Interviewer: The target is a NERD domain-containing protein from Verrucomicrobiota, possibly just one domain of it, and the binder is an antibody Fv.

Target: MVIESIRQFNHAVPFVPYEIHMASGEHYDVPHPDFISISPRGSFVVVIDAKERPHHLNALLIERATLLNGQKRRRLRKRP

Starting design: VH: EVTLKESGPALVKPTQTLTLTCTFSGFSFTTSIGGIGWIRQPPGKALEWLANINKNDEKAYNPSLKNRLTISKDTSKNQVVLTMTNMDPVDTATYYCARSMYPFFSVWGQGTMVTVSS VL: DIQMTQSPSSLSASVGDRVTITCLASEDVSYNFAWYQQKPGKAPKLLIYAARLLYSGVPSRFSGSGSGTDYTLTISSLQPEDFATYYCQQSYNGLFTFGGGTKVEIK

Backbone model:
Amino acid sequence: MVIESIRQFNHAVPFVPYEIHMASGEHYDVPHPDFISISPRGSFVVVIDAKERPHHLNALLIERATLLNGQKRRRLRKRP
Amino acid sequence: EVTLKESGPALVKPTQTLTLTCTFSGFSFTTSIGGIGWIRQPPGKALEWLANINKNDEKAYNPSLKNRLTISKDTSKNQVVLTMTNMDPVDTATYYCARSMYPFFSVWGQGTMVTVSS
Amino acid sequence: DIQMTQSPSSLSASVGDRVTITCLASEDVSYNFAWYQQKPGKAPKLLIYAARLLYSGVPSRFSGSGSGTDYTLTISSLQPEDFATYYCQQSYNGLFTFGGGTKVEIK
């Protein structure tokens, strides 16, 4: 599940900023682990943006999470 | 909206201790992430980071100045206080407080000029 | 301690020019990197964070790029309000270092 990848990214040493991409096409940036809080069951996350606004994101609608370290976006071969 | 304003003396004599206060609004140390940082800029020169403090009272200091700096907060007054000991003419600078979102400073105060001279 | 080498220290350019400013970090900072604009007598303003993310309200002619130790700020078409001094900043391990600044002047 994408939530497990997000947990791994949050604990990476060194930390690398990453993006959360929603099925809607919107994205949310995580420049530091404190910008994101994962619910206890992993059913949703809260992301604070750089303007300090909270965004509540349904985990089922998260399409992917992508590190900003220059890795190219994964191309989907088949959409779910 | 987040606002910050620095206050303190405009003139300090060498060897004295400088105390600066940052009064802020638009966020809360009890509910918001991050904290407040202090940065200075000598006239015509580059920015220099001094110290940060966050809601959990976690503090970080510029290692070259660590023995001269103390940062503290008063959450009931929406204030952060920076103390710098043993001031010298080379410490003459504009001192800024800024909203620290951990890896960046999103909003800055207007700055306060502090001159150190006899 | 991580040191920052910002270049050039100054440049002259005309309105409409493409401007590129570079910072080199002494170690890999893994995108923990920001750019600021400062006009004379004013406080700095954040432009770019996480190396390439545009801060809200910043015009799209500003962009950040780079990785590892090498980072670049680009202004695709310089405007009159862009004549200012620019600073890079790294934020490794909760410590902060600014570059020496780049003054962008009217040619």

Where is the site?

Designer: It spans helical Asp34 and Phe35, strand residues including Asp29, Ile48 and Glu52, and loop residues such as Pro17, Pro31, His32 and Ala50. Target residues have no prefix, while H: and L: mark the antibody's heavy and light chains, each numbered sequentially. All structures and outcomes here are computed, not measured.

Interviewer: The first trial changes H:tyrosine 102 to serine. What happens?

Designer: It outperforms the starting design in silico and becomes the running best. The tyrosine, in CDR-H3, lies against His32 and Asp34 and hydrogen-bonds to Asp34. Serine keeps that bond and the His32 contact, suggesting that the bulky ring is unnecessary.

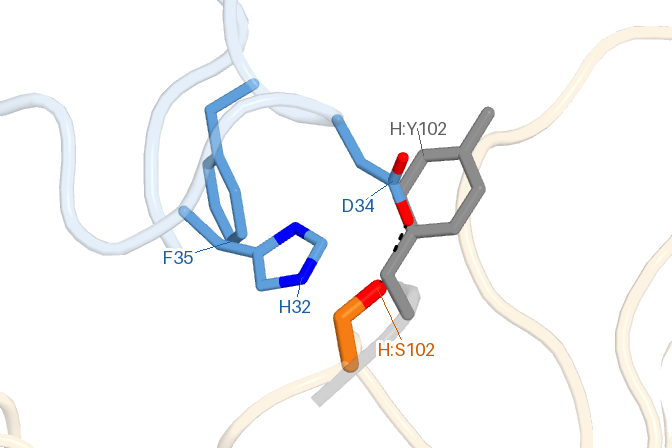
H:tyrosine 102 to serine, with the old side chain gray, the new one orange, and target His32, Asp34 and Phe35 blue. Throughout, dashed lines are the polar contacts of just the one model drawn; the text follows the consensus of the predictions, so the two can differ.

Interviewer: What about H:proline 103 to leucine with L:alanine 50 to methionine?

Designer: The pair underperforms the running best by a wide margin. H:Pro103 rests on Pro31 and His32, and L:Ala50 on Pro17, but the variant has no reliable predicted placement. Longer side chains may crowd these spots, though neither mutation is isolated.

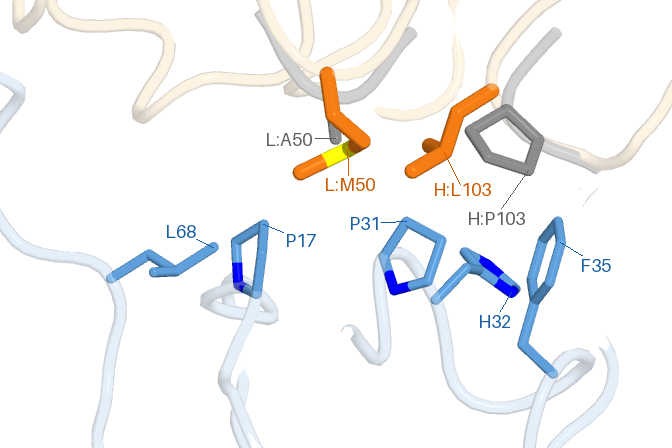
L:alanine 50 to methionine and H:proline 103 to leucine, near Pro17, Pro31 and His32.

Interviewer: And H:serine 102 to leucine, L:tyrosine 31 to serine, L:alanine 50 to leucine and L:leucine 53 to lysine?

Designer: Together they underperform in silico. L:Leu50 reaches Asp29 and Pro31, and L:Lys53 forms a salt bridge with Asp29. However, H:Leu102 loses the hydrogen bond to Asp34, and L:Ser31 gives up the tyrosine's packing against Pro17, Leu68 and Asn69. The pose shifts, and the losses plausibly outweigh the gains.

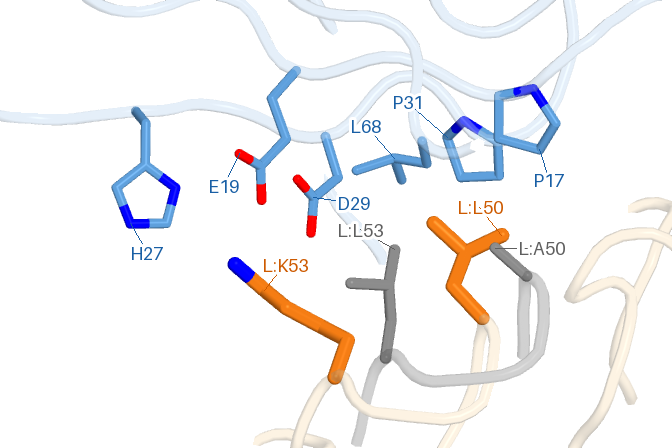
L:alanine 50 to leucine and L:leucine 53 to lysine, near Pro17, Asp29 and Pro31.

Interviewer: How about H:isoleucine 33 to valine, H:proline 103 to isoleucine, L:serine 30 to glycine and L:asparagine 93 to glycine?

Designer: That roughly matches the running best and is not kept. H:Val33 still covers Asp34, Phe35 and Ile48, H:Ile103 holds His32 but loses Pro31, and neither glycine makes a lasting contact. In a shifted pose, H:Thr31 gains a hydrogen bond to Glu52 while L:Asn32 loses its bond to the Phe15 backbone, perhaps an even trade.

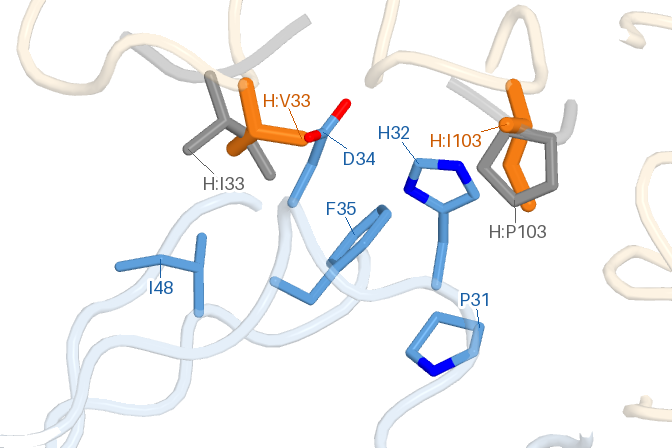
H:isoleucine 33 to valine and H:proline 103 to isoleucine, near His32, Phe35 and Ile48.

Interviewer: What does H:serine 32 to lysine do?

Designer: It underperforms in silico. The serine in CDR-H1 only grazes Glu52, and lysine finds no stable partner despite carrying the opposite charge to that glutamate. So small a change in contacts does little to explain the result.

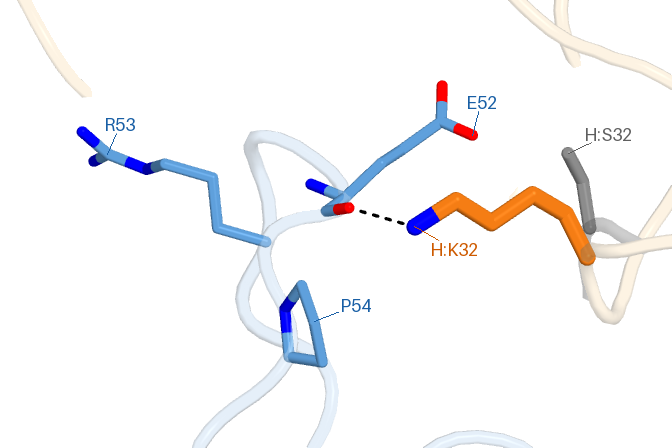
H:serine 32 to lysine, with Glu52, Arg53 and Pro54.

Interviewer: And L:asparagine 32 to serine with L:serine 56 to arginine?

Designer: This variant underperforms heavily, with no dependable pose. L:Asn32 hydrogen-bonds to the Phe15 backbone, which a shorter serine might not reach. L:Ser56 sits against Lys51, where arginine could bring charge repulsion. Either could be responsible.

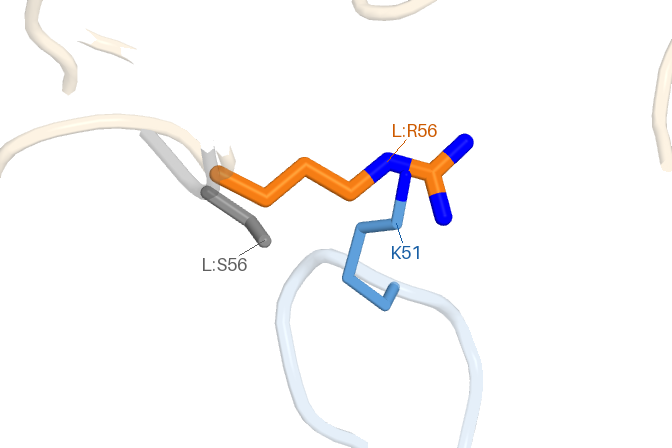
L:serine 56 to arginine beside Lys51, overlaid on the earlier design's pose.

Interviewer: How does H:glycine 34 to serine fare?

Designer: In silico it greatly underperforms the running best. The glycine just brushes Asp34, and with serine the prediction settles on no convincing complex. The loop may accommodate a side chain poorly with these particular neighbours, but the contacts cannot establish that.

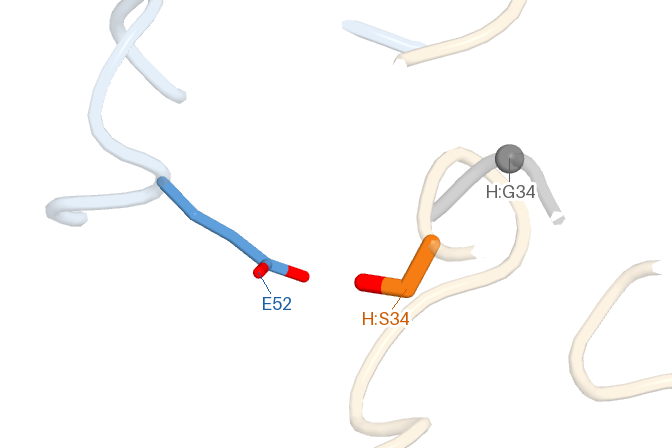
H:glycine 34 to serine, shown with Glu52.

Interviewer: What comes of L:tyrosine 55 to glutamate?

Designer: It underperforms severely. The ring in CDR-L2 lies against Ala50, whereas the glutamate variant cannot be placed with confidence. The likely cost is replacing aromatic packing with a charge that prefers water to a nonpolar surface.

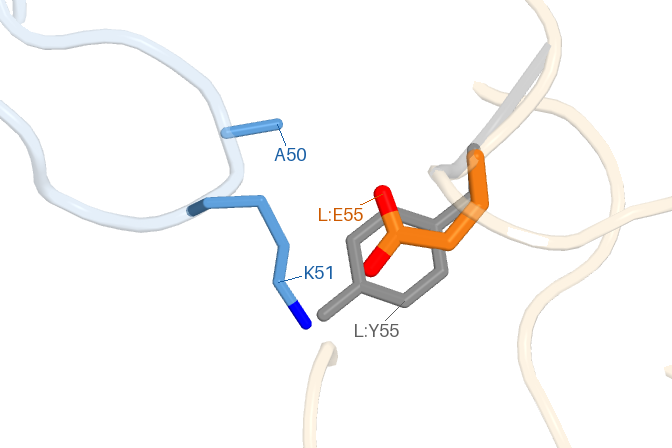
L:tyrosine 55 to glutamate near Ala50 and Lys51, overlaid on the earlier design's pose.

Interviewer: And H:isoleucine 33 to aspartate with L:arginine 52 to valine?

Designer: They underperform by a large margin, leaving the pose uncertain. H:Ile33 covers Asp34, Phe35 and Ile48, while L:Arg52 only skims Glu19, Leu68 and Gln71. I suspect the aspartate, which would face another acid and two hydrophobic residues, but this trial does not separate the mutations.

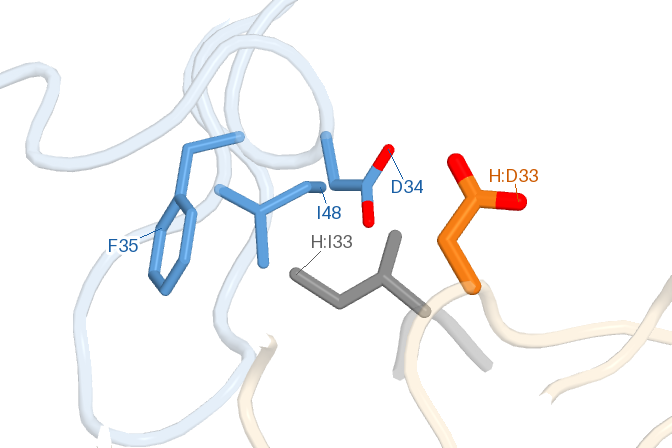
H:isoleucine 33 to aspartate, beside Asp34, Phe35 and Ile48.

Interviewer: What about H:serine 32 to lysine, H:glycine 34 to serine, H:proline 103 to isoleucine and L:tyrosine 92 to leucine?

Designer: The combination outperforms the running best in silico, and all four mutations carry forward. The pose shifts, with H:Lys32 forming a salt bridge to Asp34, and H:Ser34, H:Thr30 and H:Thr31 hydrogen-bonding to Glu52. H:Ile103 keeps the proline's contacts with Pro31 and His32, while L:Leu92 lets go of Pro14. The first two mutations each underperform alone, so their effect appears to depend on their neighbours and the pose.

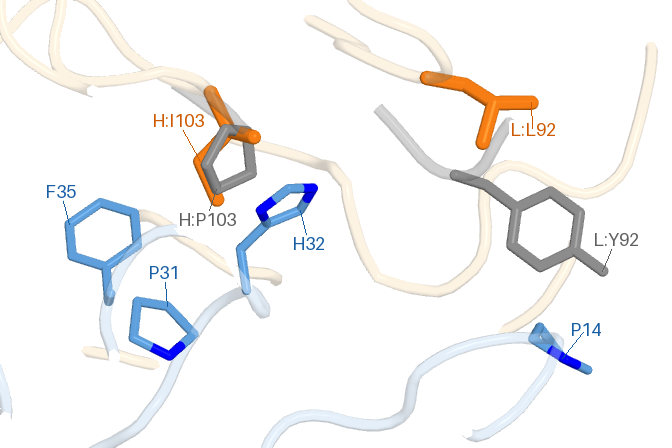
H:proline 103 to isoleucine and L:tyrosine 92 to leucine, with Pro14, Pro31 and His32.

Interviewer: What follows from changing H:serine 34 back to glycine?

Designer: The result is about level, so serine stays. Its hydrogen bond to Glu52 disappears, as does the H:Lys32 salt bridge, while H:Ile103 gains Phe35. Neither polar contact seems essential here.

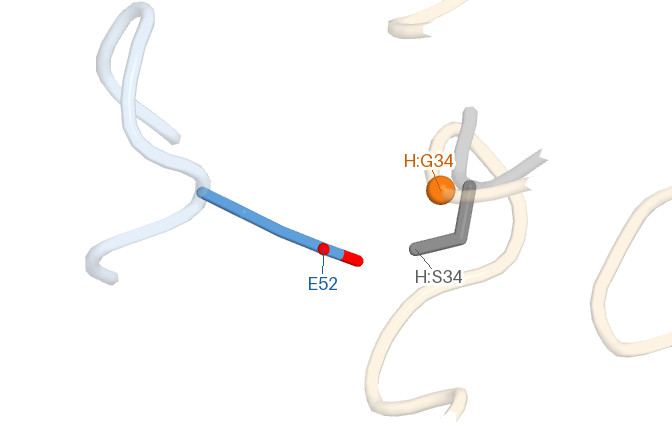
H:serine 34 to glycine, beside Glu52.

Interviewer: And L:arginine 52 to tyrosine with L:leucine 53 to lysine?

Designer: This pair underperforms in silico. Tyrosine retains contact with Leu68 but lacks the hydrogen bond that arginine now makes to the Gln71 backbone. Lysine gains a salt bridge to Asp29 but loses the leucine's contact with Pro31, which H:Ile103 also leaves. The new charge pair may not repay those losses.

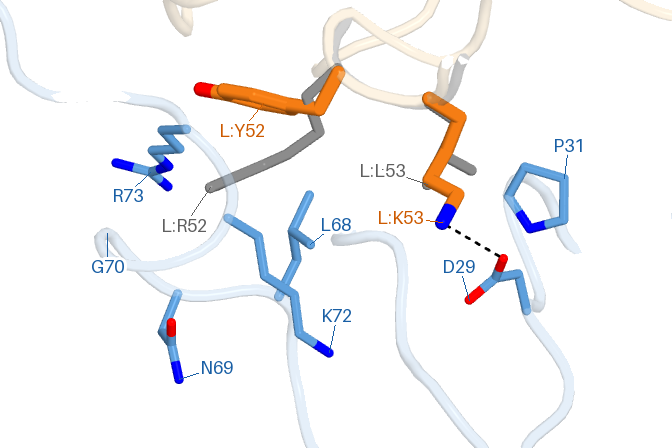
L:arginine 52 to tyrosine and L:leucine 53 to lysine, near Asp29, Pro31 and Leu68.

Interviewer: How about H:serine 34 to glycine, H:serine 102 to tyrosine, H:isoleucine 103 to aspartate and L:arginine 52 to glycine?

Designer: The set underperforms the running best substantially. H:Tyr102 still bonds to Asp34, but the glycines give up the bonds to Glu52 and Gln71, and H:Asp103 hardly reaches Pro31 and His32. A short, charged side chain probably covers those rings poorly, although the blame may be shared.

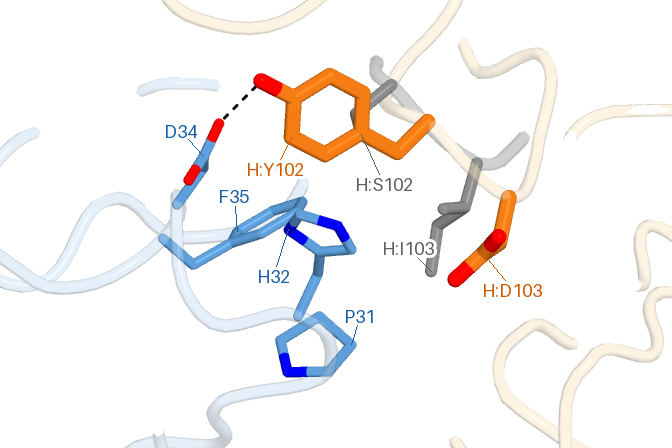
H:serine 102 to tyrosine and H:isoleucine 103 to aspartate, near Pro31, His32 and Asp34.

Interviewer: What does H:arginine 99 to tryptophan give?

Designer: It is roughly a tie in silico, and arginine remains. The salt bridge to Glu52 gives way to a glancing contact. H:Lys32 also loses its bridge and H:Met101 leaves Ala50, while H:Ile103 picks up Phe35. The contacts do not make clear why these losses cost so little.

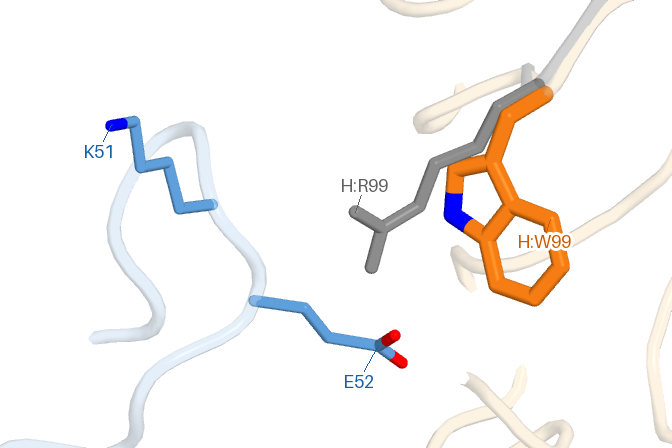
H:arginine 99 to tryptophan, with Lys51 and Glu52.

Interviewer: And H:isoleucine 33 to valine with H:serine 102 to glycine?

Designer: They perform on a par with the running best and are not adopted. Valine keeps Asp34, Phe35 and Ile48 and adds Glu52, while glycine loses the serine's hydrogen bond to Asp34. That bond may be dispensable, or the new packing may offset its loss.

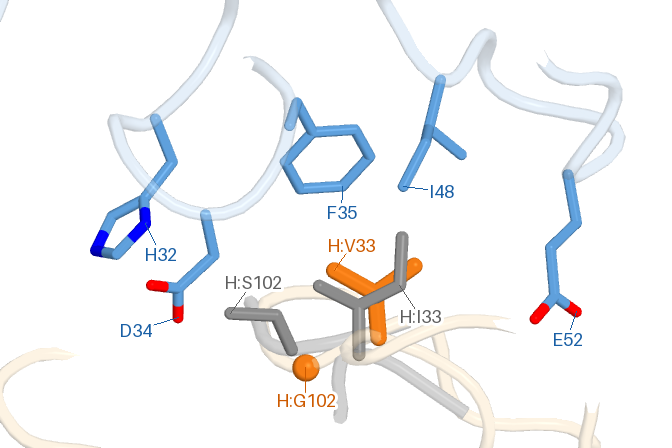
H:isoleucine 33 to valine and H:serine 102 to glycine, near Asp34, Phe35, Ile48 and Glu52.

Interviewer: What about H:isoleucine 33 to valine with L:asparagine 32 to tyrosine?

Designer: This variant outperforms in silico, and both mutations join the running best. Valine trades Ile48 for Glu52. Tyrosine settles against His32, which the asparagine only grazes, and nearby L:Ser30 gains contact with Pro14 and a hydrogen bond to the Phe15 backbone. Ring-on-ring packing may help, but neither mutation appears alone, so the credit belongs to the pair.

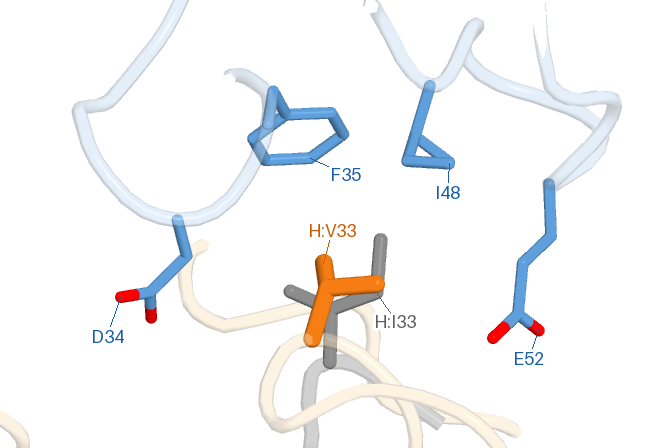
H:isoleucine 33 to valine, with Asp34, Phe35, Ile48 and Glu52.

Interviewer: And H:serine 34 to aspartate with L:tyrosine 55 to phenylalanine?

Designer: In silico the two underperform. Phenylalanine preserves the contact with Ala50, but aspartate replaces a hydrogen bond to Glu52 with a nearby like charge, and H:Val33 loses Glu52 too. Repulsion between the acids is the likelier explanation.

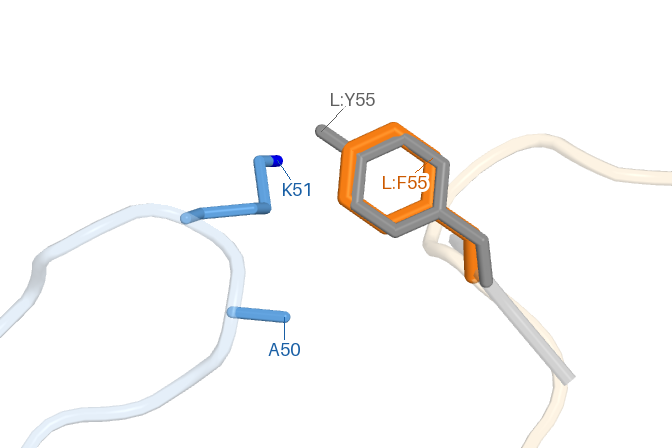
L:tyrosine 55 to phenylalanine, beside Ala50 and Lys51.

Interviewer: Which design is best overall?

Designer: The one carrying H:Lys32, H:Val33, H:Ser34, H:Ser102, H:Ile103, L:Tyr32 and L:Leu92. It far outperforms the start in silico, and its interface is predicted with confidence.

Final design: VH: EVTLKESGPALVKPTQTLTLTCTFSGFSFTTKVSGIGWIRQPPGKALEWLANINKNDEKAYNPSLKNRLTISKDTSKNQVVLTMTNMDPVDTATYYCARSMSIFFSVWGQGTMVTVSS VL: DIQMTQSPSSLSASVGDRVTITCLASEDVSYYFAWYQQKPGKAPKLLIYAARLLYSGVPSRFSGSGSGTDYTLTISSLQPEDFATYYCQQSLNGLFTFGGGTKVEIK

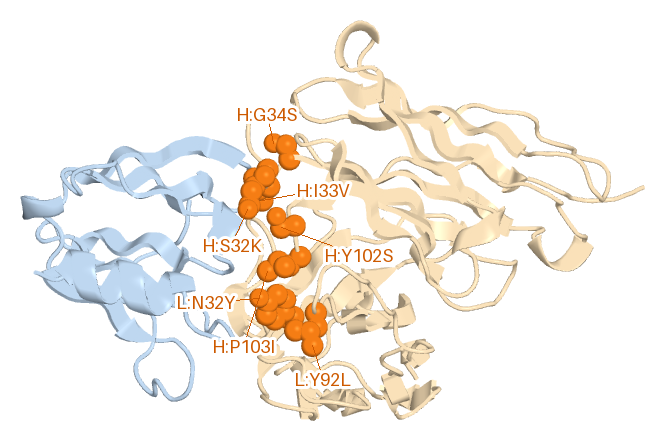
The final complex, with the target pale blue, the binder pale orange and side chains that differ from the start as orange spheres.

Interviewer: So what does this target want from a binder?

Designer: The predictions favor nonpolar cover over Pro31, His32, Phe35 and Ala50. It comes from valine or isoleucine at H:33 and isoleucine or proline at H:103, alongside H:Met101, H:Phe104 and L:Tyr49, which no trial varies. The favored light chain also places aromatic rings at L:31 against Pro17, L:32 against His32 and L:55 against Ala50.

Around the acidic Asp34 and Glu52, the predictions favor small, uncharged residues at H:102 and H:34. Serine supplies hydrogen bonds, though glycine can match it, and serine at H:34 depends on the accompanying mutations. Salt bridges are a poor guide on their own: losing the one from H:Arg99 changes little, and both variants that add one through L:Lys53 underperform.

Above all, the predictions argue against acidic side chains on the nonpolar patches or beside the target's own acids. Every variant with one at H:33, H:34, H:103 or L:55 underperforms in silico, although only the one at L:55 is tested alone.